How does an antibody grip a helical surface where greasy side chains sit among charges of both signs? Covering the hydrocarbon sheds water favorably, but covering a charge without giving it a partner is costly. That was the problem posed by our target, a DUF3349 domain-containing protein from Actinomycetota. All structures and binding outcomes here were computed, and none was measured.

The target sequence: MSTSPENIRVADRLVIAISRWLTQHISDADLRGELEAVELVGLTPTQAEAVLELQNELDVGTDRPALEMIAREALEAVALCD

The starting antibody Fv: VH: QVQLVQSGAEVKKPGASVKVSCKVSGYTFVEFILHWVRQAPGKGLEWMGGFFSLLDKAIYAQKFQGRVTMTEDTSTDTAYMELSSLRSEDTAVYYCATLVYDDDTDEWSMPWGRGTLVTVSS VL: QSALTQPPSASGSPGQSVTISCTGTSSFNLEYYIVSWYQQHPGKAPKLMIYEDSKRPSGVPDRFSGSKSGNTASLTVSGLQAEDEADYYCSSYDISTKAMVFGTGTKVTVL

Predicted starting complex, target first:
């Protein structure tokens, strides 16, 4: 799938950040910072929706087991969706 | 330091299947995808697919779709690649490789296994 | 068929420089992708020499350098030494599309 240079770099940055959070290498605050730093305009609507859901659930303090499910959905959307 | 230890060489007949293992050991910071790459004698590198362990899902190069299965056993940290309906042109060295990020040094690396020779002959 | 084309061979004398090109296609334009370079000695697994177009992993000598301009990536080996005789592959490493694509490979000979 070919996208703009900005979109490619955003997706890579998000995959890295979500993966590091899932494996407990960065904190909730670090993940929140990474999600806030990323301009979602370069993502597909499906990808953007998944990332925004993760961001919202992180902000409201959702328990980690549920948050991990949402993070995996976001990771799948960014890494695997067309 | 991450190490990838692959199973030993295999000799197979056409039409058979082969299952190559790749045990991941050592401390790793992040594993994004474990790739399977093969190389026929005297030829270049050919990506076969990979397994995204955090999603428990495989992606396959279109050439191998329908003939290859990639899995992981998290209890043993071992990845598997199974190739079915073998032909003589499947004779190759099969490598596993994975992208890792080292939090301490802020560096990427890509350790590779030593390769598994699969010979397909009648 | 590979989307990344390299010359099949290149050669140089000890101490000289060799530059290896890697060219994408219109549908796989390297301007939009991150390029890596691998070195492979006979009978050995490939070794990552350059990632993110121009960065060297720890332990790779600074005589190996990578660059990219438009649809062409380049690996330059300066101060050529006998151990640099190997096959070299470019690769595009796109986490978002999950595809690892290898170039056609270049055999470097040290004369």
């Amino acid at each position: 799938m070919s996208t703009s240079p900005e979109n490619i770099r955003v997706a890579d940055r998000l995959v890295i950040a979500i993966s590091r959070w899932l494996t407990q290498h960065i904190s909730d605050a670090d993940l929140r910072g990474e999600l806030e730093a990323v301009e979602l305009v370069g993502l597909t609507p499906t990808q953007a929706e998944a990332v925004l859901e993760l961001q919202n659930e992180l902000d409201v303090g959702t328990d980690r087991p549920a948050l991990e499910m949402i993070a995996r959905e976001a990771l799948e959307a960014v890494a695997l969706c067309d | 330091q991450v190490q990838l230890v692959q199973s030993g060489a295999e000799v197979k007949k056409p039409g058979a299947s082969v299952k190559v293992s790749c045990k991941v050991s050592g401390y790793t910071f992040v594993e994004f995808i474990l790739h399977w790459v093969r190389q026929a004698p005297g030829k270049g590198l050919e990506w076969m697919g990979g397994f995204f362990s955090l999603l428990d899902k495989a992606i396959y190069a279109q050439k191998f779709q329908g003939r290859v299965t990639m899995t992981e056993d998290t209890s043993t940290d071992t990845a598997y690649m199974e190739l079915s309906s073998l032909r003589s042109e499947d004779t190759a060295v099969y490598y596993c490789a994975t992208l890792v990020y080292d939090d301490d040094t802020d560096e990427w690396s890509m350790p590779w296994g030593r390769g598994t020779l699969v010979t397909v002959s009648s | 068929q590979s989307a990344l084309t390299q010359p099949p061979s290149a050669s140089g004398s000890p101490g000289q420089s060799v530059t290896i090109s890697c060219t994408g296609t219109s549908s796989f334009n390297l301007e939009y992708y991150i390029v890596s370079w691998y070195q492979q000695h006979p009978g050995k697994a490939p070794k990552l020499m350059i990632y993110e177009d121009s960065k060297r992993p720890s332990g790779v000598p600074d005589r190996f350098s990578g660059s990219k301009s438009g649809n062409t990536a380049s690996l330059t080996v300066s101060g050529l030494q006998a151990e640099d005789e190997a096959d070299y592959y470019c690769s595009s490493y796109d986490i978002s599309t999950k595809a690892m694509v290898f170039g056609t490979g270049t055999k470097v000979t040290v004369l």

Residues were numbered sequentially along each chain. Each variant was built from, and compared with, the best design so far, which I'll call the working design.

## Variant 1: Heavy-chain T28G/F32L, light-chain T97L

In CDR-H1, heavy-chain T28 grazed target H25, and F32 rested against target I16 and S19. Light-chain T97 had no lasting contact. With all three swaps, the prediction went, engagement would likely be enhanced, and this became the working design.

L32 only brushed the same two residues, while G28 and L97 made no steady contact. Elsewhere, heavy-chain V30 settled against target H25, and heavy-chain D106 formed a salt bridge with target R20. Smaller side chains may have let CDR-H1 sit differently, but no single swap could be credited.

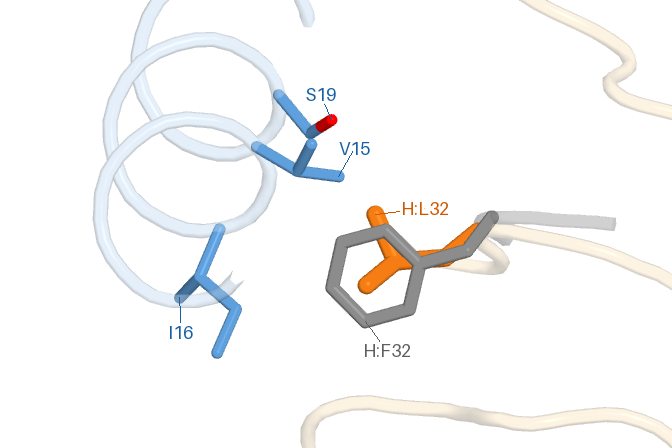
Heavy-chain F32L, with the old side chain gray, the new one orange, and target V15, I16 and S19 blue. Each close-up shows one of several predicted models, with close polar atoms joined by dashes; the text goes by what most predictions agree on, which may be fewer bonds.

## Variant 2: Heavy-chain L55H

Heavy-chain L55, in CDR-H2, lay against target L75, E76 and L80. Modeling suggested that with histidine there, the binder lost a great deal of affinity.

No reliable pose emerged. A polar ring was probably a poor substitute for leucine beside two target leucines.

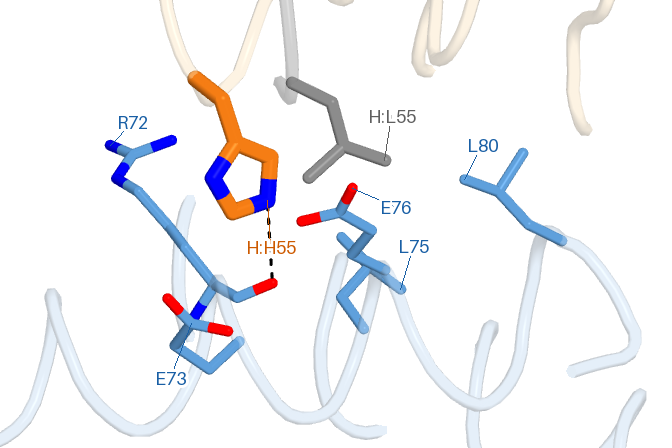
Heavy-chain L55H with target R72, E73, L75, E76 and L80.

## Variant 3: Light-chain I34F

Next came phenylalanine at light-chain I34, a CDR-L1 residue that leaned on target I8. The predicted call was essentially unchanged binding, and isoleucine stayed.

The ring reached target R9 as well as I8, while the heavy-chain D106 salt bridge disappeared. There seemed to be room for bulk, but no net reward.

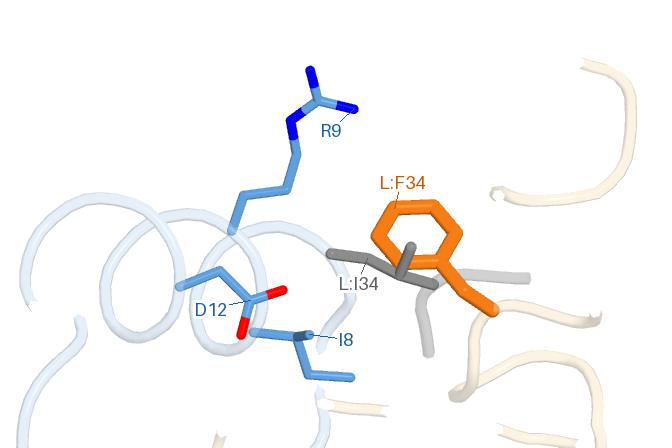
Light-chain I34F with target I8, R9 and D12.

## Variant 4: Heavy-chain L32Y

Heavy-chain L32 lightly touched target I16 and S19. Here tyrosine lowered predicted binding.

It pressed more fully against both residues, much as the original phenylalanine had, and the heavy-chain D106 bridge was lost. So more local contact did not mean a better design, perhaps because a large ring hindered the seating of neighboring loops.

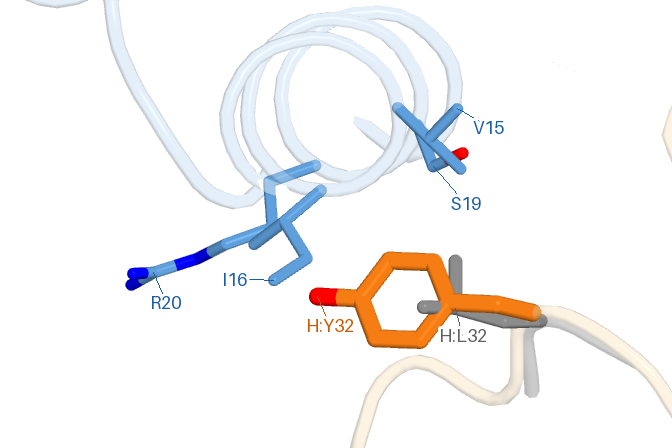
Heavy-chain L32Y with target V15, I16, S19 and R20.

## Variant 5: Heavy-chain V30D

Heavy-chain V30, in CDR-H1, nestled against target S19 and H25. When the aspartate variant was assessed, its computed binding was far weaker than the working design's.

Aspartate contacted target T23 and H25 and hydrogen-bonded to the latter, but the S19 contact and the heavy-chain D106 bridge were gone. That hydrogen bond probably could not repay the cost of stripping water from a carboxylate.

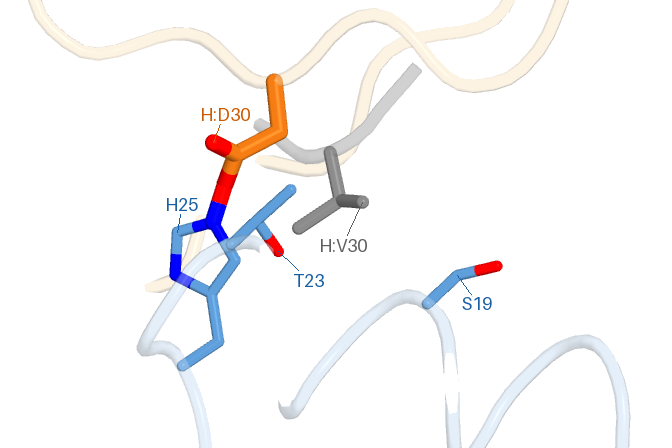
Heavy-chain V30D with target S19, T23 and H25.

## Variant 6: Heavy-chain W108I

Heavy-chain W108, in CDR-H3, had met target I16 at the start but held no steady contact in the working design. If the binder took on isoleucine, its engagement was expected to be greatly enhanced. The swap was carried forward.

I108 just grazed target I16, and heavy-chain L55 gained contact with target R72. Removing a bulky, idle ring may have let the interface settle, though these modest changes hardly explained so large a gain. The heavy-chain D106 bridge vanished here too, suggesting that it was dispensable.

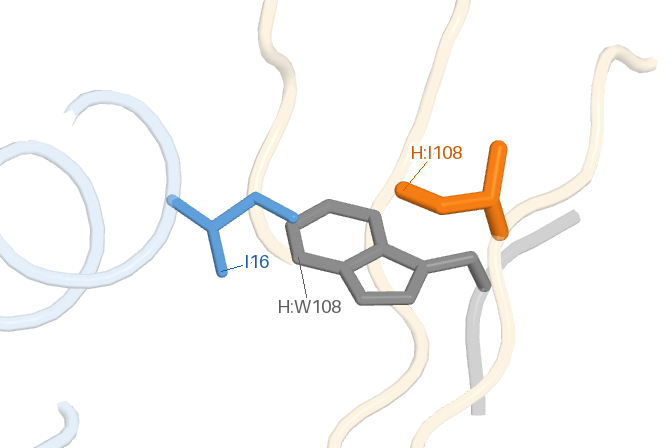
Heavy-chain W108I with target I16.

## Variant 7: Heavy-chain L55R/D103L, light-chain S96R

Heavy-chain L55 now touched target R72, L75, E76 and L80. Heavy-chain D103 made a salt bridge to target R20 and a hydrogen bond to H25, while light-chain S96 made a backbone hydrogen bond to target D12. Modeling suggested that these swaps cost much of the affinity.

The complex could not be placed with confidence. Putting a charge beside the target's leucines and removing polar bonds were both plausible causes, but they could not be separated.

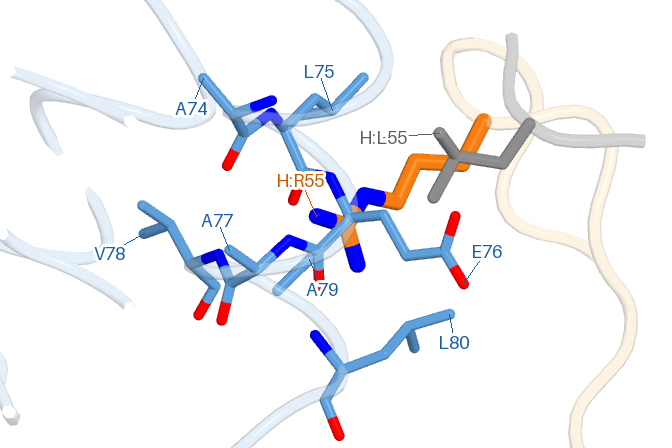
Heavy-chain L55R, laid onto the earlier design's pose, near target L75, E76, A79 and L80.

## Variant 8: Heavy-chain K57E

Then came a charge reversal in CDR-H2, where heavy-chain K57 lay along target E76 and L80 and formed a salt bridge with E76. The predicted call was sharply reduced binding.

There was no dependable pose to inspect, but glutamate presumably turned attraction to E76 into repulsion.

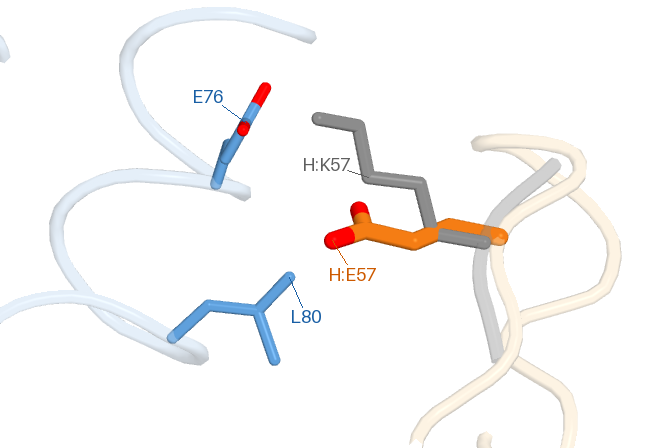
Heavy-chain K57E, laid onto the earlier design's pose, with target E76 and L80.

## Variant 9: Heavy-chain F29S/L32H, light-chain K98V

Heavy-chain F29 skimmed target H25, heavy-chain L32 sat against target I16, and light-chain K98 hydrogen-bonded to the backbone of target L80. Here the swaps lowered modeled binding steeply.

S29 made a backbone hydrogen bond to H25, but H32 and V98 had no steady partners, and heavy-chain V30 left target S19 and R20. Heavy-chain F52 shifted from target L80 to L75 as heavy-chain I59 met L80. The scattered losses apparently outweighed the gains.

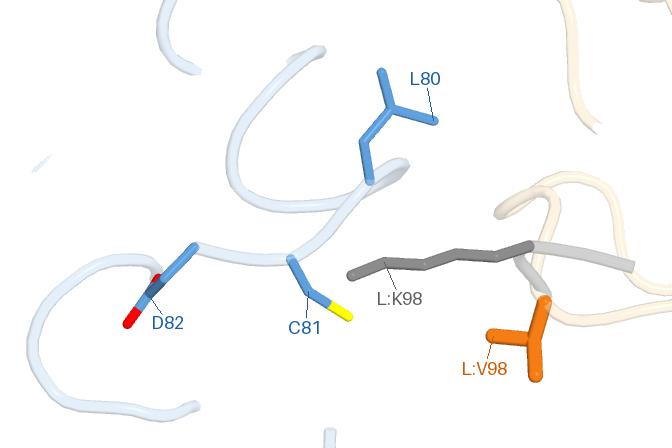
Light-chain K98V with target L80, C81 and D82.

## Variant 10: Heavy-chain D103Y, light-chain E31W/K98H

Heavy-chain D103 held target R20 and H25, light-chain E31 barely reached target P5, and light-chain K98 bonded to the target's L80 backbone. This variant's predicted binding was far weaker than the working design's.

W31 rested on P5, H98 kept the backbone bond, and heavy-chain I108 closed on target I16. However, Y103 lay against H25 without either polar bond, heavy-chain V30 lost target R20 and H25, and heavy-chain L54 lost target T23. Loosening around that patch was a possible cause.

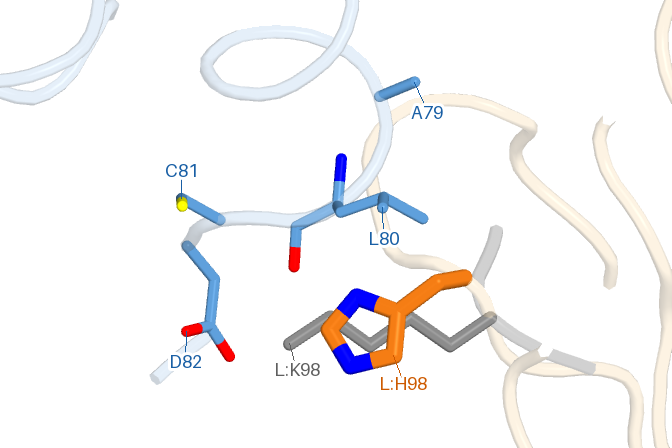
Light-chain K98H with target A79, L80, C81 and D82.

## Variant 11: Light-chain I34Y

By now light-chain I34 only brushed target R9 and D12. With tyrosine there, engagement was expected to be preserved, and the working design stayed as it was.

Tyrosine lay against R9 and hydrogen-bonded to it. As with phenylalanine, added contact brought no clear benefit, perhaps because water already served that arginine well.

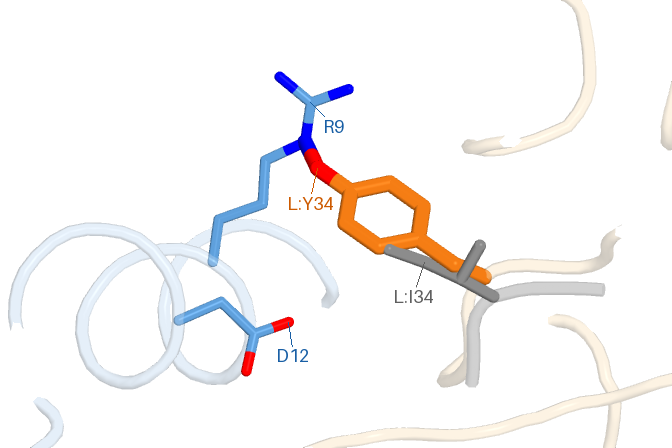
Light-chain I34Y with target R9 and D12.

## Variant 12: Heavy-chain D103H

This time heavy-chain D103, the CDR-H3 partner of target R20 and H25, changed alone. Modeling suggested that the binder retained its affinity, and the swap was not adopted.

Histidine gave up the salt bridge but touched and hydrogen-bonded to both residues. Hydrogen bonding thus seemed to matter more than charge. That fit the leucine and tyrosine variants, although both had carried other swaps.

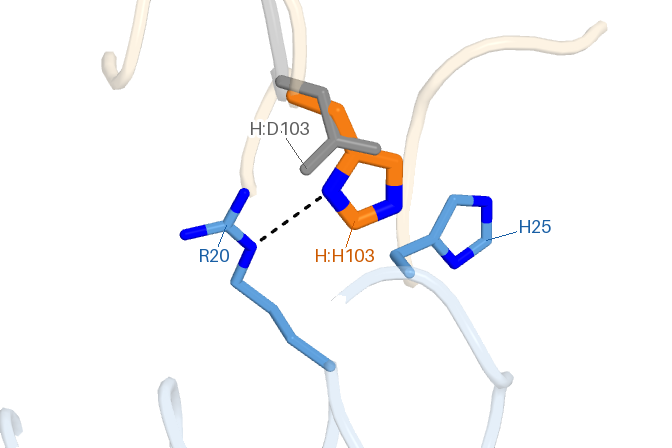
Heavy-chain D103H with target R20 and H25.

## Variant 13: Light-chain L97T

Light-chain L97, in CDR-L3, had no stable target contact, and this swap restored the original threonine. The predicted call was enhanced binding, making this the working design.

Threonine made no steady contact either, so the contacts did not explain the gain. The leucine may simply have ridden along with helpful swaps in the first variant.

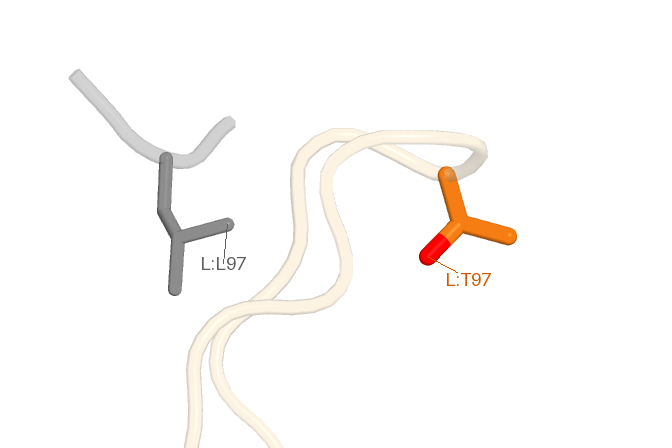
Light-chain L97T, with the old binder laid onto the new pose and no target residue near enough to draw.

## Variant 14: Light-chain Y33A

Light-chain Y33, in CDR-L1, made glancing contact with target T3, P5 and I8. Here alanine lowered computed binding.

Only a faint touch on I8 remained. The ring's loose cover of the target's N-terminal stretch probably counted for something, or it may have supported its own loop.

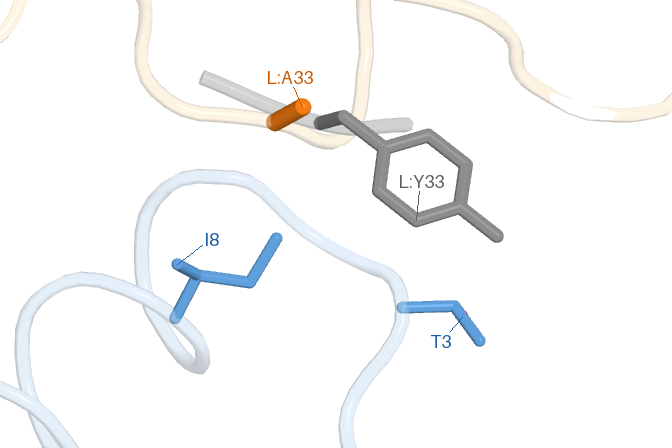
Light-chain Y33A with target T3 and I8.

## Variant 15: Heavy-chain L32Y/F52Y, light-chain Y33D

Heavy-chain L32 met target I16, heavy-chain F52 covered target A79 and L80, and light-chain Y33 skimmed target T3, P5 and I8. This variant's modeled binding fell far below the working design's.

Heavy-chain Y32 spread over target V15, I16 and S19, Y52 kept its partners, and light-chain K98 gained packing against target L80 and C81. Light-chain D33 lost touch. Heavy-chain L32Y and removal of the light-chain ring had each been unfavorable alone, so F52Y could not be judged.

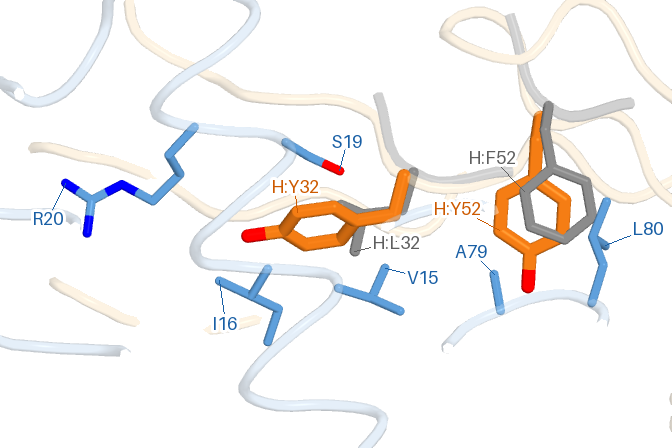
Heavy-chain L32Y/F52Y with target V15, I16, S19, R20, A79 and L80.

## Variant 16: Heavy-chain V30R/Y101M, light-chain Y32D

Heavy-chain V30 contacted target S19, R20 and H25, and heavy-chain Y101 lay across target I16 and R20. Light-chain Y32 grazed target T3, S4, P5 and I8. With these swaps, engagement was predicted to be severely impaired.

No trustworthy pose was found. Arginine beside target R20 may have been repelled, and losing two aromatic rings may have cost packing.

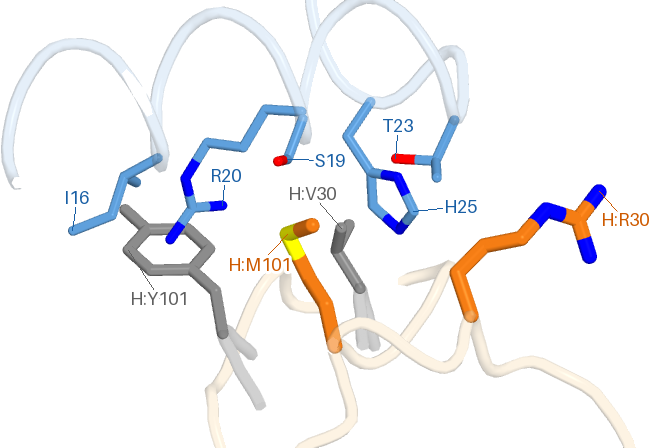
Heavy-chain V30R/Y101M with target I16, S19, R20, T23 and H25.

## What the predictions favored

The best design was variant 13, which differed from the start by heavy-chain T28G/F32L/W108I. It was predicted to bind far better than the start, with a confidently modeled interface.

Its sequence: VH: QVQLVQSGAEVKKPGASVKVSCKVSGYGFVELILHWVRQAPGKGLEWMGGFFSLLDKAIYAQKFQGRVTMTEDTSTDTAYMELSSLRSEDTAVYYCATLVYDDDTDEISMPWGRGTLVTVSS VL: QSALTQPPSASGSPGQSVTISCTGTSSFNLEYYIVSWYQQHPGKAPKLMIYEDSKRPSGVPDRFSGSKSGNTASLTVSGLQAEDEADYYCSSYDISTKAMVFGTGTKVTVL

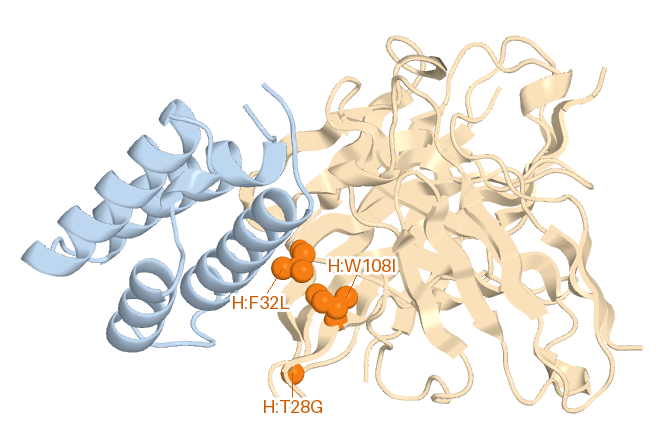
The final complex, with the target pale blue, the binder pale orange, and side chains that differ from the start as orange spheres.

So what did this target want? In CDR-H2, the predictions favored hydrophobic heavy-chain L55 near target L75, and positive K57 opposite target E76. Heavy-chain F52, L54 and Y101 also carried the modeled interface, though none was tested alone. Around target I16, S19, R20 and H25, they favored modest aliphatic side chains at heavy-chain 30, 32 and 108, with aspartate or histidine at 103 to bond to both R20 and H25. On the light chain, they favored keeping Y33 and T97, while position 34 tolerated aromatic rings.

The things to avoid, by these predictions, were charge at heavy-chain 30, polar residues at 55, an acid at 57, and large rings at 32 or 108. Extra contacts alone were a poor guide, and the largest predicted gain came from making a side chain smaller.